The target is a DUF4168 domain-containing protein from Desulfonatronospira, or possibly one domain of it.

Target sequence: MQDSKNFMGSDIGESEMDKVAEAYKSIKSIKENVHKEMTALNDSDETLQKLEKAGEDMVRAVEQQGLDFETYNEAMEAVKTDDELRRSLNKRLQSSGEH

Starting nanobody, numbered sequentially along the chain: QVQLQESGGGLVQAGGSLRLSCAASGRTSGLLGIGWFRQAPGTEREFVAAIGWRSGRTYYADSVKGRFTISIDKAKNTVYLQMNSLKPEDTAVYYCAAEAPGIYGPQYVYWGQGTQVTVSS

Folding the sequences together gives this model.
Amino acid sequence: MQDSKNFMGSDIGESEMDKVAEAYKSIKSIKENVHKEMTALNDSDETLQKLEKAGEDMVRAVEQQGLDFETYNEAMEAVKTDDELRRSLNKRLQSSGEH
Amino acid sequence: QVQLQESGGGLVQAGGSLRLSCAASGRTSGLLGIGWFRQAPGTEREFVAAIGWRSGRTYYADSVKGRFTISIDKAKNTVYLQMNSLKPEDTAVYYCAAEAPGIYGPQYVYWGQGTQVTVSS
């Protein structure tokens, strides 16, 4: 729907990629925890509450790095098609011990 | 847990103006943005404009740039769409929708019921 919002490459520098990598690690952990919880016993109200909480946590994780979520999302979309950005992200994830 | 209430639709002559409102309530702390979409009979729903809930960044479809302005009153949890220089082709049901993070990326998850805008020639 907001296809014009997905690519703003002029804002993706080294300092911004540091922030993106930190947010990515936090978001990855949040998603993994939600996946574990969703395989538990079915309680539709509890499941909805956990998904909404995870969304709030993702927003917070991005903002704690000094990014807005639009900038984070644009970077992650750019990584899909830009080999240099993808290598830059992967290098940062390896340096932090992320596998 | 987010409810959206549109208001401000109506009948207006071409060249006229309307302001739509989208009041959000409930658990809004995880929202990324509010968007406006519209659908005329026999067509697919189309994007009109969006604003970042926290950032205030604005986005517009090409067909409305320069005529429509989206804004937010954070104190009232309300997003406005000021529609100027209206044309008959702007006639549609207008929906506001709230964007939130999802496991597979951002999605418009919560939708209002819509408000009719009719532009007569």

All structures and outcomes described here come from prediction, and none has been measured in an experiment.

The first candidate carries R57H in CDR2 of the binder. Arg57 forms salt bridges with the target's Asp68 and Glu74, lies against Glu70 and hydrogen bonds to Thr71. The mutation is computed to be unfavorable relative to the starting design, which remains the parent. The variant cannot be placed on the target with confidence. Histidine is shorter than arginine and mostly neutral, so it is probably a poor partner for this cluster of carboxylates.

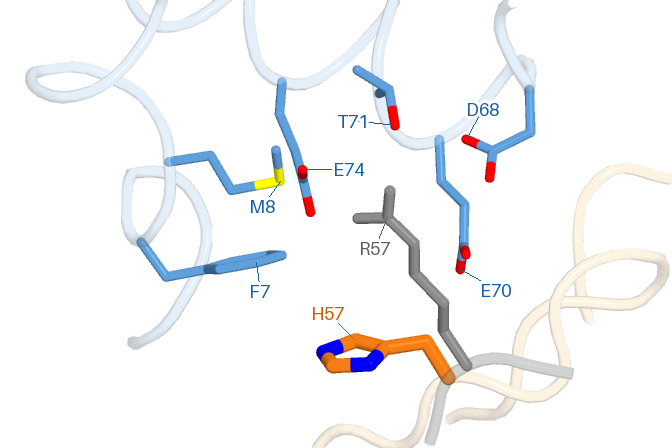
R57H is shown with the old side chain in gray, the new one in orange, and target residues including Asp68, Glu70, Thr71 and Glu74 in blue. In every panel, a dashed line is a polar contact in that particular model; the text follows the consensus of the predictions, so the two can differ.

Y108E changes a CDR3 tyrosine that has no consistent contact with the target. The computed effect is strongly unfavorable, and no reliable binding mode emerges. Lost contacts cannot explain this. The ring may help support the loop, or an added negative charge may be unwelcome near a largely acidic site.

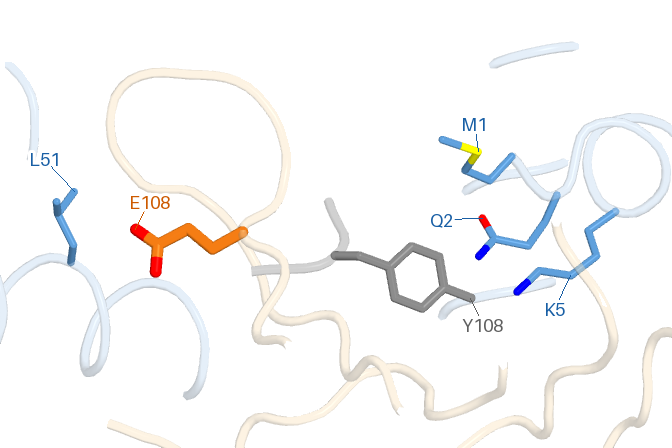
Y108E is overlaid on the parent's pose, with target residues Met1, Gln2, Lys5 and Leu51.

In CDR1, G30V replaces a glycine that only grazes the target's Glu56 and Val59. This candidate is computed to be unfavorable, and its position on the target is uncertain. A branched side chain may crowd the surface here or restrict a backbone conformation that glycine allows.

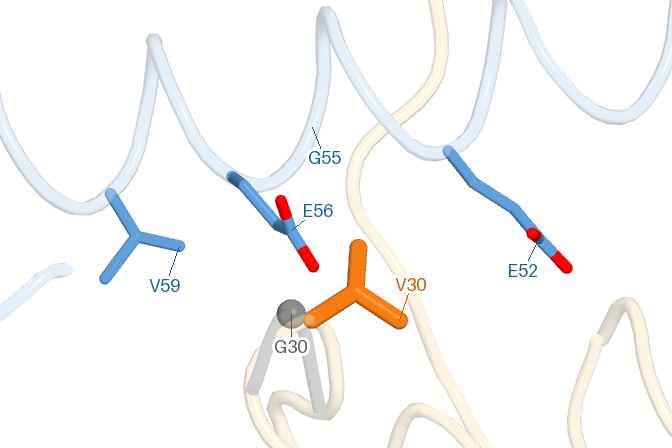
G30V is shown with target residues Glu52, Gly55, Glu56 and Val59.

Binder Ser55, in CDR2, rests against the target's Asp68 and hydrogen bonds to Glu70. Its mutation, S55E, is computed to be unfavorable. The prediction does not settle on an arrangement for the complex. A likely cause is that a small hydrogen bond donor gives way to a carboxylate, which both neighboring target residues would repel.

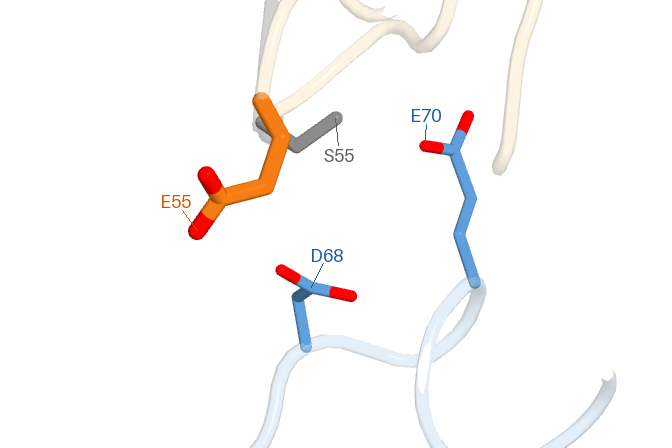
S55E is shown beside the target's Asp68 and Glu70.

R54Y alters the CDR2 arginine that lies against the target's Val59 and Glu63 and forms a salt bridge with the latter. The change is computed to be highly unfavorable, leaving no trustworthy pose. Arginine can cover a nonpolar patch with its stem while pairing with an acid at its tip. Tyrosine offers nonpolar surface but no positive charge, which may account for the loss.

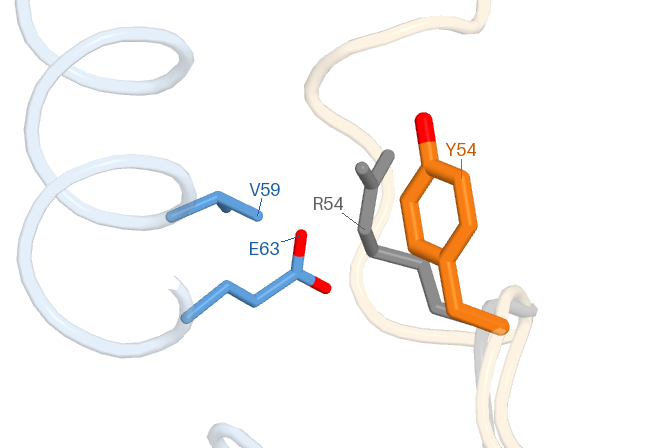
R54Y is superimposed on the parent's pose, near the target's Val59 and Glu63.

P101V falls in CDR3, where Pro101 sits on a hydrophobic patch formed by the target's Gly55, Met58, Val59 and Phe69. The mutation is computed to be favorable, and this candidate becomes the parent. Val101 touches the same residues, while binder Ile103 loses its contact with the target's Leu51, so the contacts alone do not explain the gain. Valine may fit the patch more closely, or removing the proline ring may let the loop relax.

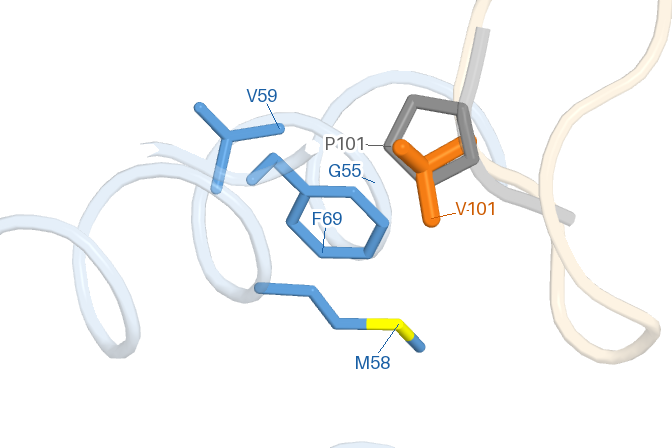
P101V is shown with target residues Gly55, Met58, Val59 and Phe69.

On this parent, R57Y puts an aromatic ring in place of the arginine that engages the target's Asp68, Glu70, Thr71 and Glu74. The result is computed to be strongly unfavorable. Tyr57 hydrogen bonds to Asp68 and still leans on Glu70, but the salt bridges and the bond to Thr71 are gone, and binder Ser55 no longer rests on Asp68. A neutral hydroxyl is apparently a poor substitute for a charged group here.

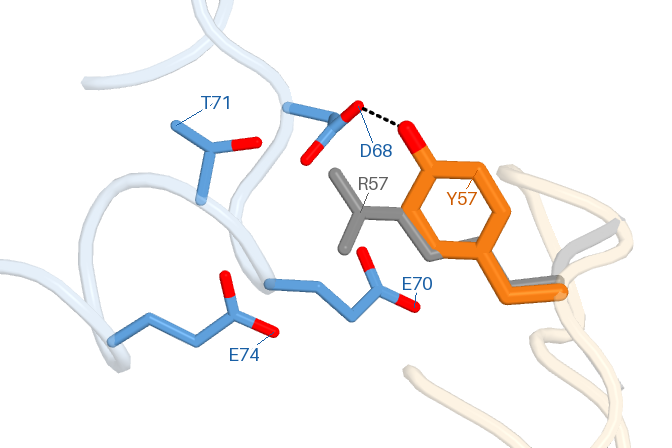
R57Y is shown among the target's Asp68, Glu70, Thr71 and Glu74.

S55D returns to the binder serine that contacts the target's Asp68 and Glu70. By a large margin, the mutation is computed to be unfavorable, and the variant finds no well-defined placement. Aspartate is closer to serine in size than glutamate is, yet both acids do worse than their parents. This suggests that negative charge matters more than length.

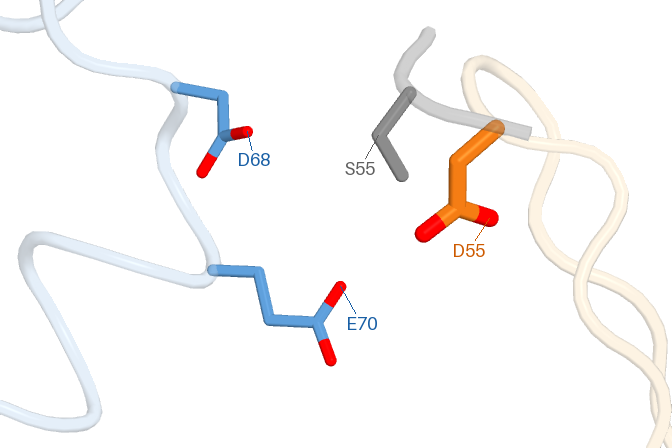
S55D is shown next to the target's Asp68 and Glu70.

With R57W, tryptophan replaces the binder arginine that bridges the target's Asp68 and Glu74. This candidate is computed to be very unfavorable, and its modelled complex is unreliable. The indole can donate a hydrogen bond, but it is bulky, rigid and uncharged. As with tyrosine, aromatic surface seems unable to make up for lost ion pairs.

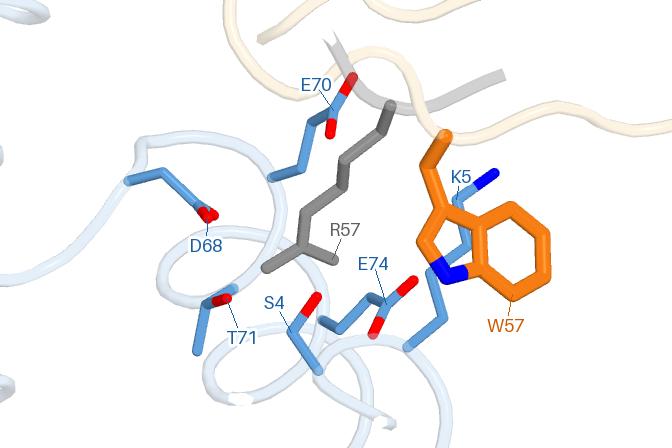
R57W is shown with nearby target residues, including Asp68, Glu70, Thr71 and Glu74.

R57K keeps a positive charge at the same position, where arginine reaches the target's Asp68, Glu70, Thr71 and Glu74. It is computed to be unfavorable, though less so than the tyrosine and tryptophan variants. Lys57 retains only the salt bridge to Asp68, and binder Ser55 loses its contact with that aspartate. Charge alone thus appears insufficient. Arginine's broad guanidinium group can bond in several directions at once, which lysine's compact amine does less readily.

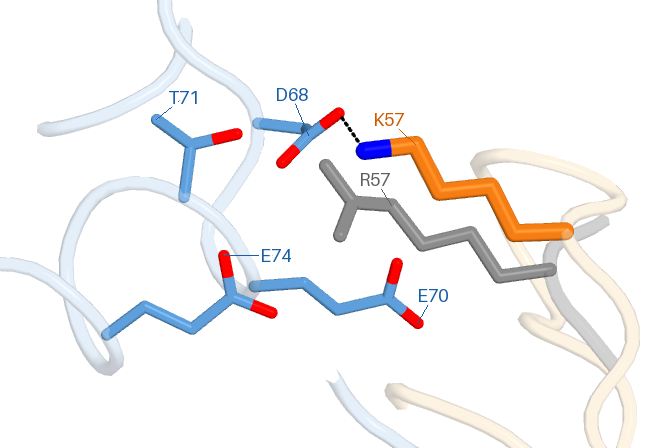
R57K is shown facing the target's Asp68, Glu70, Thr71 and Glu74.

R57E reverses the charge of the binder residue paired with the target's Asp68 and Glu74. The outcome is computed to be severely unfavorable, with no credible docking arrangement. Glutamate would bring repulsion where arginine brings attraction. Taken together, the substitutions at this position point to a need for both the charge and the shape of arginine.

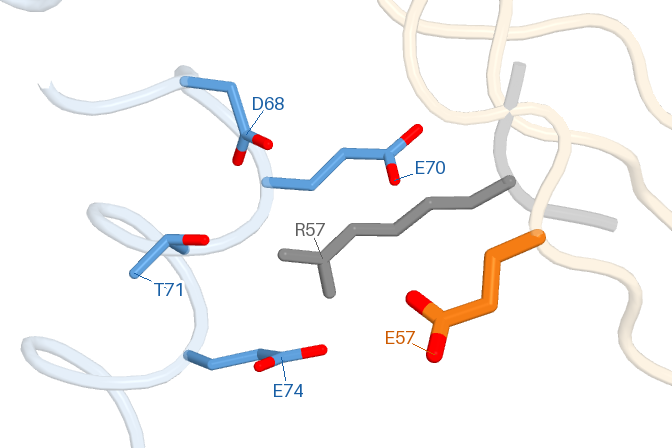
R57E is shown with the target's Asp68, Glu70, Thr71 and Glu74.

Also in CDR2, G52K adds a long basic side chain to a glycine that just brushes the target's Glu70. The mutation is computed to be markedly unfavorable, and the binder's placement becomes uncertain. Although lysine complements glutamate in charge, there may be no room for it, or it may distort the loop that presents binder Arg54, Ser55 and Arg57.

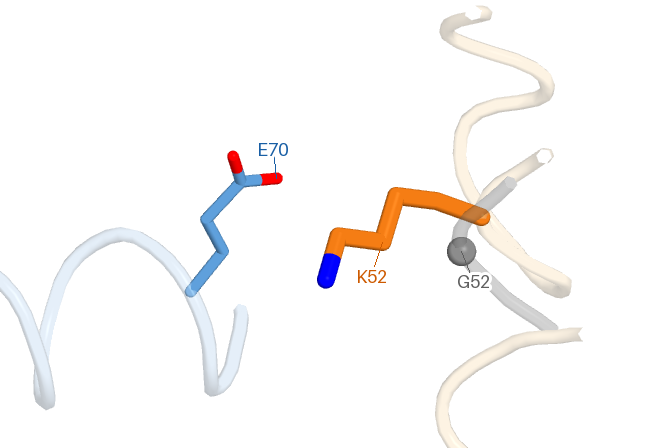
G52K is shown near the target's Glu70.

G102A adds a methyl group to a CDR3 glycine in marginal contact with the target's Met58. The effect is computed to be unfavorable. Ala102 makes no lasting contact, and its neighbors shift. Binder Ile103 regains the target's Leu51 but loses its backbone hydrogen bond to Lys31, while binder Val101 and Pro106 part from the target's Val59 and Asn73, respectively. Such scattered changes suggest that glycine permits the loop shape that seats the surrounding residues.

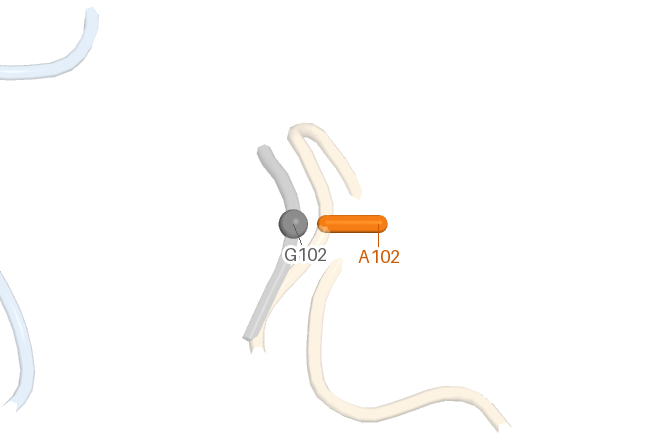
G102A is shown alone, since no target residue is close enough to be drawn.

R54Y is now made on the parent containing Val101. Here binder Arg54 still contacts the target's Val59 and pairs with Glu63, but it also lies close to the like-charged Arg60. Once again the mutation is computed to be strongly unfavorable, and no dependable pose results. Any relief from repulsion by Arg60 seems to be outweighed by the loss of the salt bridge.

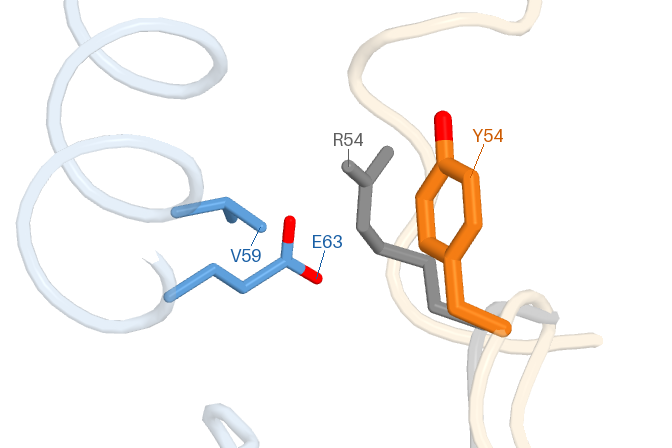
R54Y is laid onto the parent's pose, beside the target's Val59 and Glu63.

I103M changes a CDR3 residue whose only steady contact in the parent is a backbone hydrogen bond to the target's Lys31. This candidate is computed to be favorable and takes over as the parent. Met103 keeps the hydrogen bond and also nestles against the target's Lys31, Val34, His35 and Leu51. Its longer, unbranched side chain probably reaches nonpolar surface that isoleucine leaves uncovered.

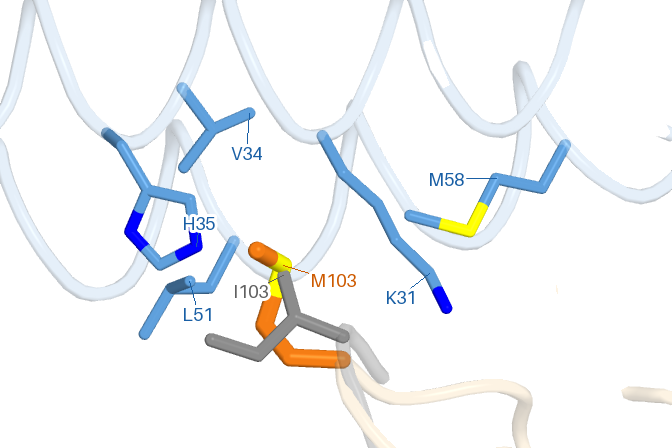
I103M is shown with target residues Lys31, Val34, His35, Leu51 and Met58.

Near the start of CDR3, E99T replaces a glutamate with no persistent target contact. The change is computed to be highly unfavorable, and the prediction yields no convincing complex. The interface contacts offer no explanation. Glu99 may help hold the loop in shape through interactions within the nanobody.

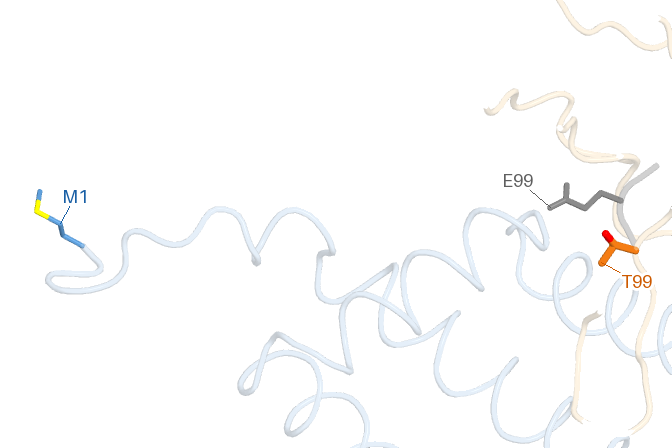
E99T is shown with the target's Met1.

At the other end of CDR3, binder Tyr110 hydrogen bonds to the target's Glu52. Its replacement in Y110L is computed to be strongly unfavorable, with the binding mode left unresolved. Leucine has no hydroxyl to offer the carboxylate, and the loss of the ring may also weaken the base of the loop.

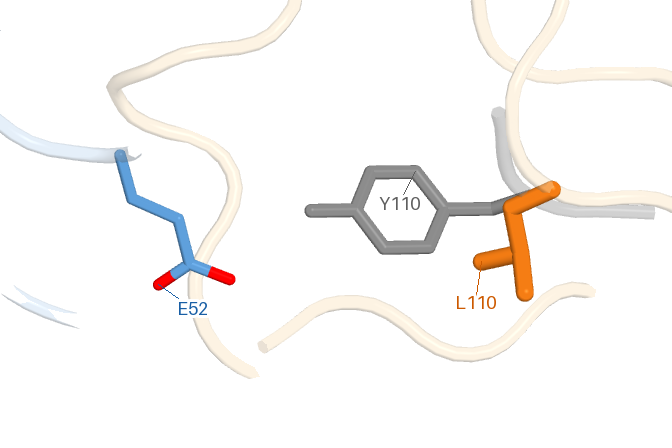
Y110L is overlaid on the parent's pose, next to the target's Glu52.

A100V enlarges a CDR3 alanine that makes no regular contact with the target. The mutation is computed to be favorable and is carried forward. Val100 likewise stays clear of the target, and binder Met103 loses its contact with the target's His35, so the contacts do not account for the improvement. The branched side chain may stiffen the loop or fill space within the binder.

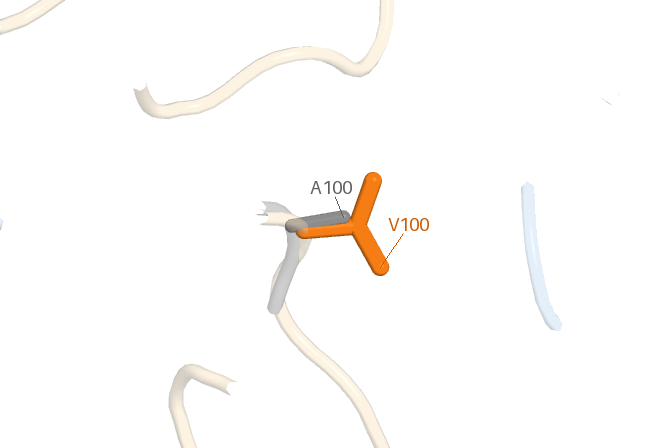
A100V is shown with no target residue near enough to be drawn.

The best design overall is A100V/P101V/I103M. It is computed to be far more favorable than the starting nanobody, although its interface is predicted with only moderate confidence.

Final sequence: QVQLQESGGGLVQAGGSLRLSCAASGRTSGLLGIGWFRQAPGTEREFVAAIGWRSGRTYYADSVKGRFTISIDKAKNTVYLQMNSLKPEDTAVYYCAAEVVGMYGPQYVYWGQGTQVTVSS

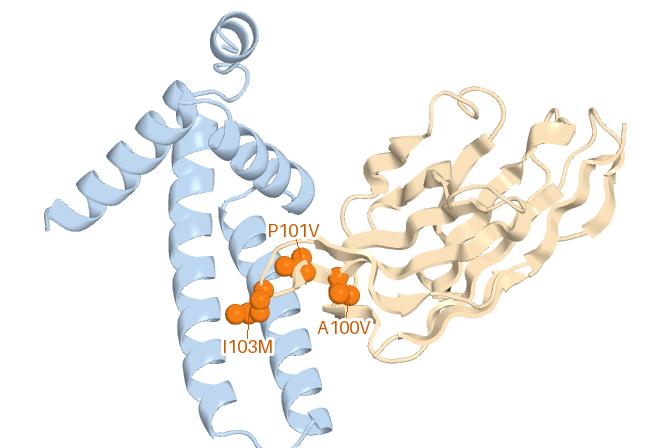
The final complex is shown with the target in pale blue, the binder in pale orange and the side chains that differ from the start as orange spheres.

Against this target, the predictions favor a binder that covers a hydrophobic helical surface with CDR3 and meets the surrounding acids with basic or hydrogen-bonding side chains. On the hydrophobic surface, they favor valine at binder position 101, over the target's Gly55, Met58, Val59 and Phe69, and a flexible methionine at 103, against Lys31, Val34 and Leu51. Valine at 100 appears to help indirectly. Binder Leu32 and Pro106 also touch the target's Phe69, though neither was varied.

Among the acids, the predictions favor binder Arg57 for the target's Asp68 and Glu74, Arg54 for Glu63, a small neutral Ser55 for Glu70, and Tyr110 for Glu52. Binder Arg27 and Ser29, also untested, engage the target's Glu56. The changes to avoid are acids at binder positions 55 and 57, aromatic rings in place of Arg54 or Arg57, lysine in place of Arg57, and leucine in place of Tyr110. The predictions also favor keeping the binder's glycines at 30, 52 and 102, along with Glu99 and Tyr108, all of which seem to matter despite making little or no contact with the target.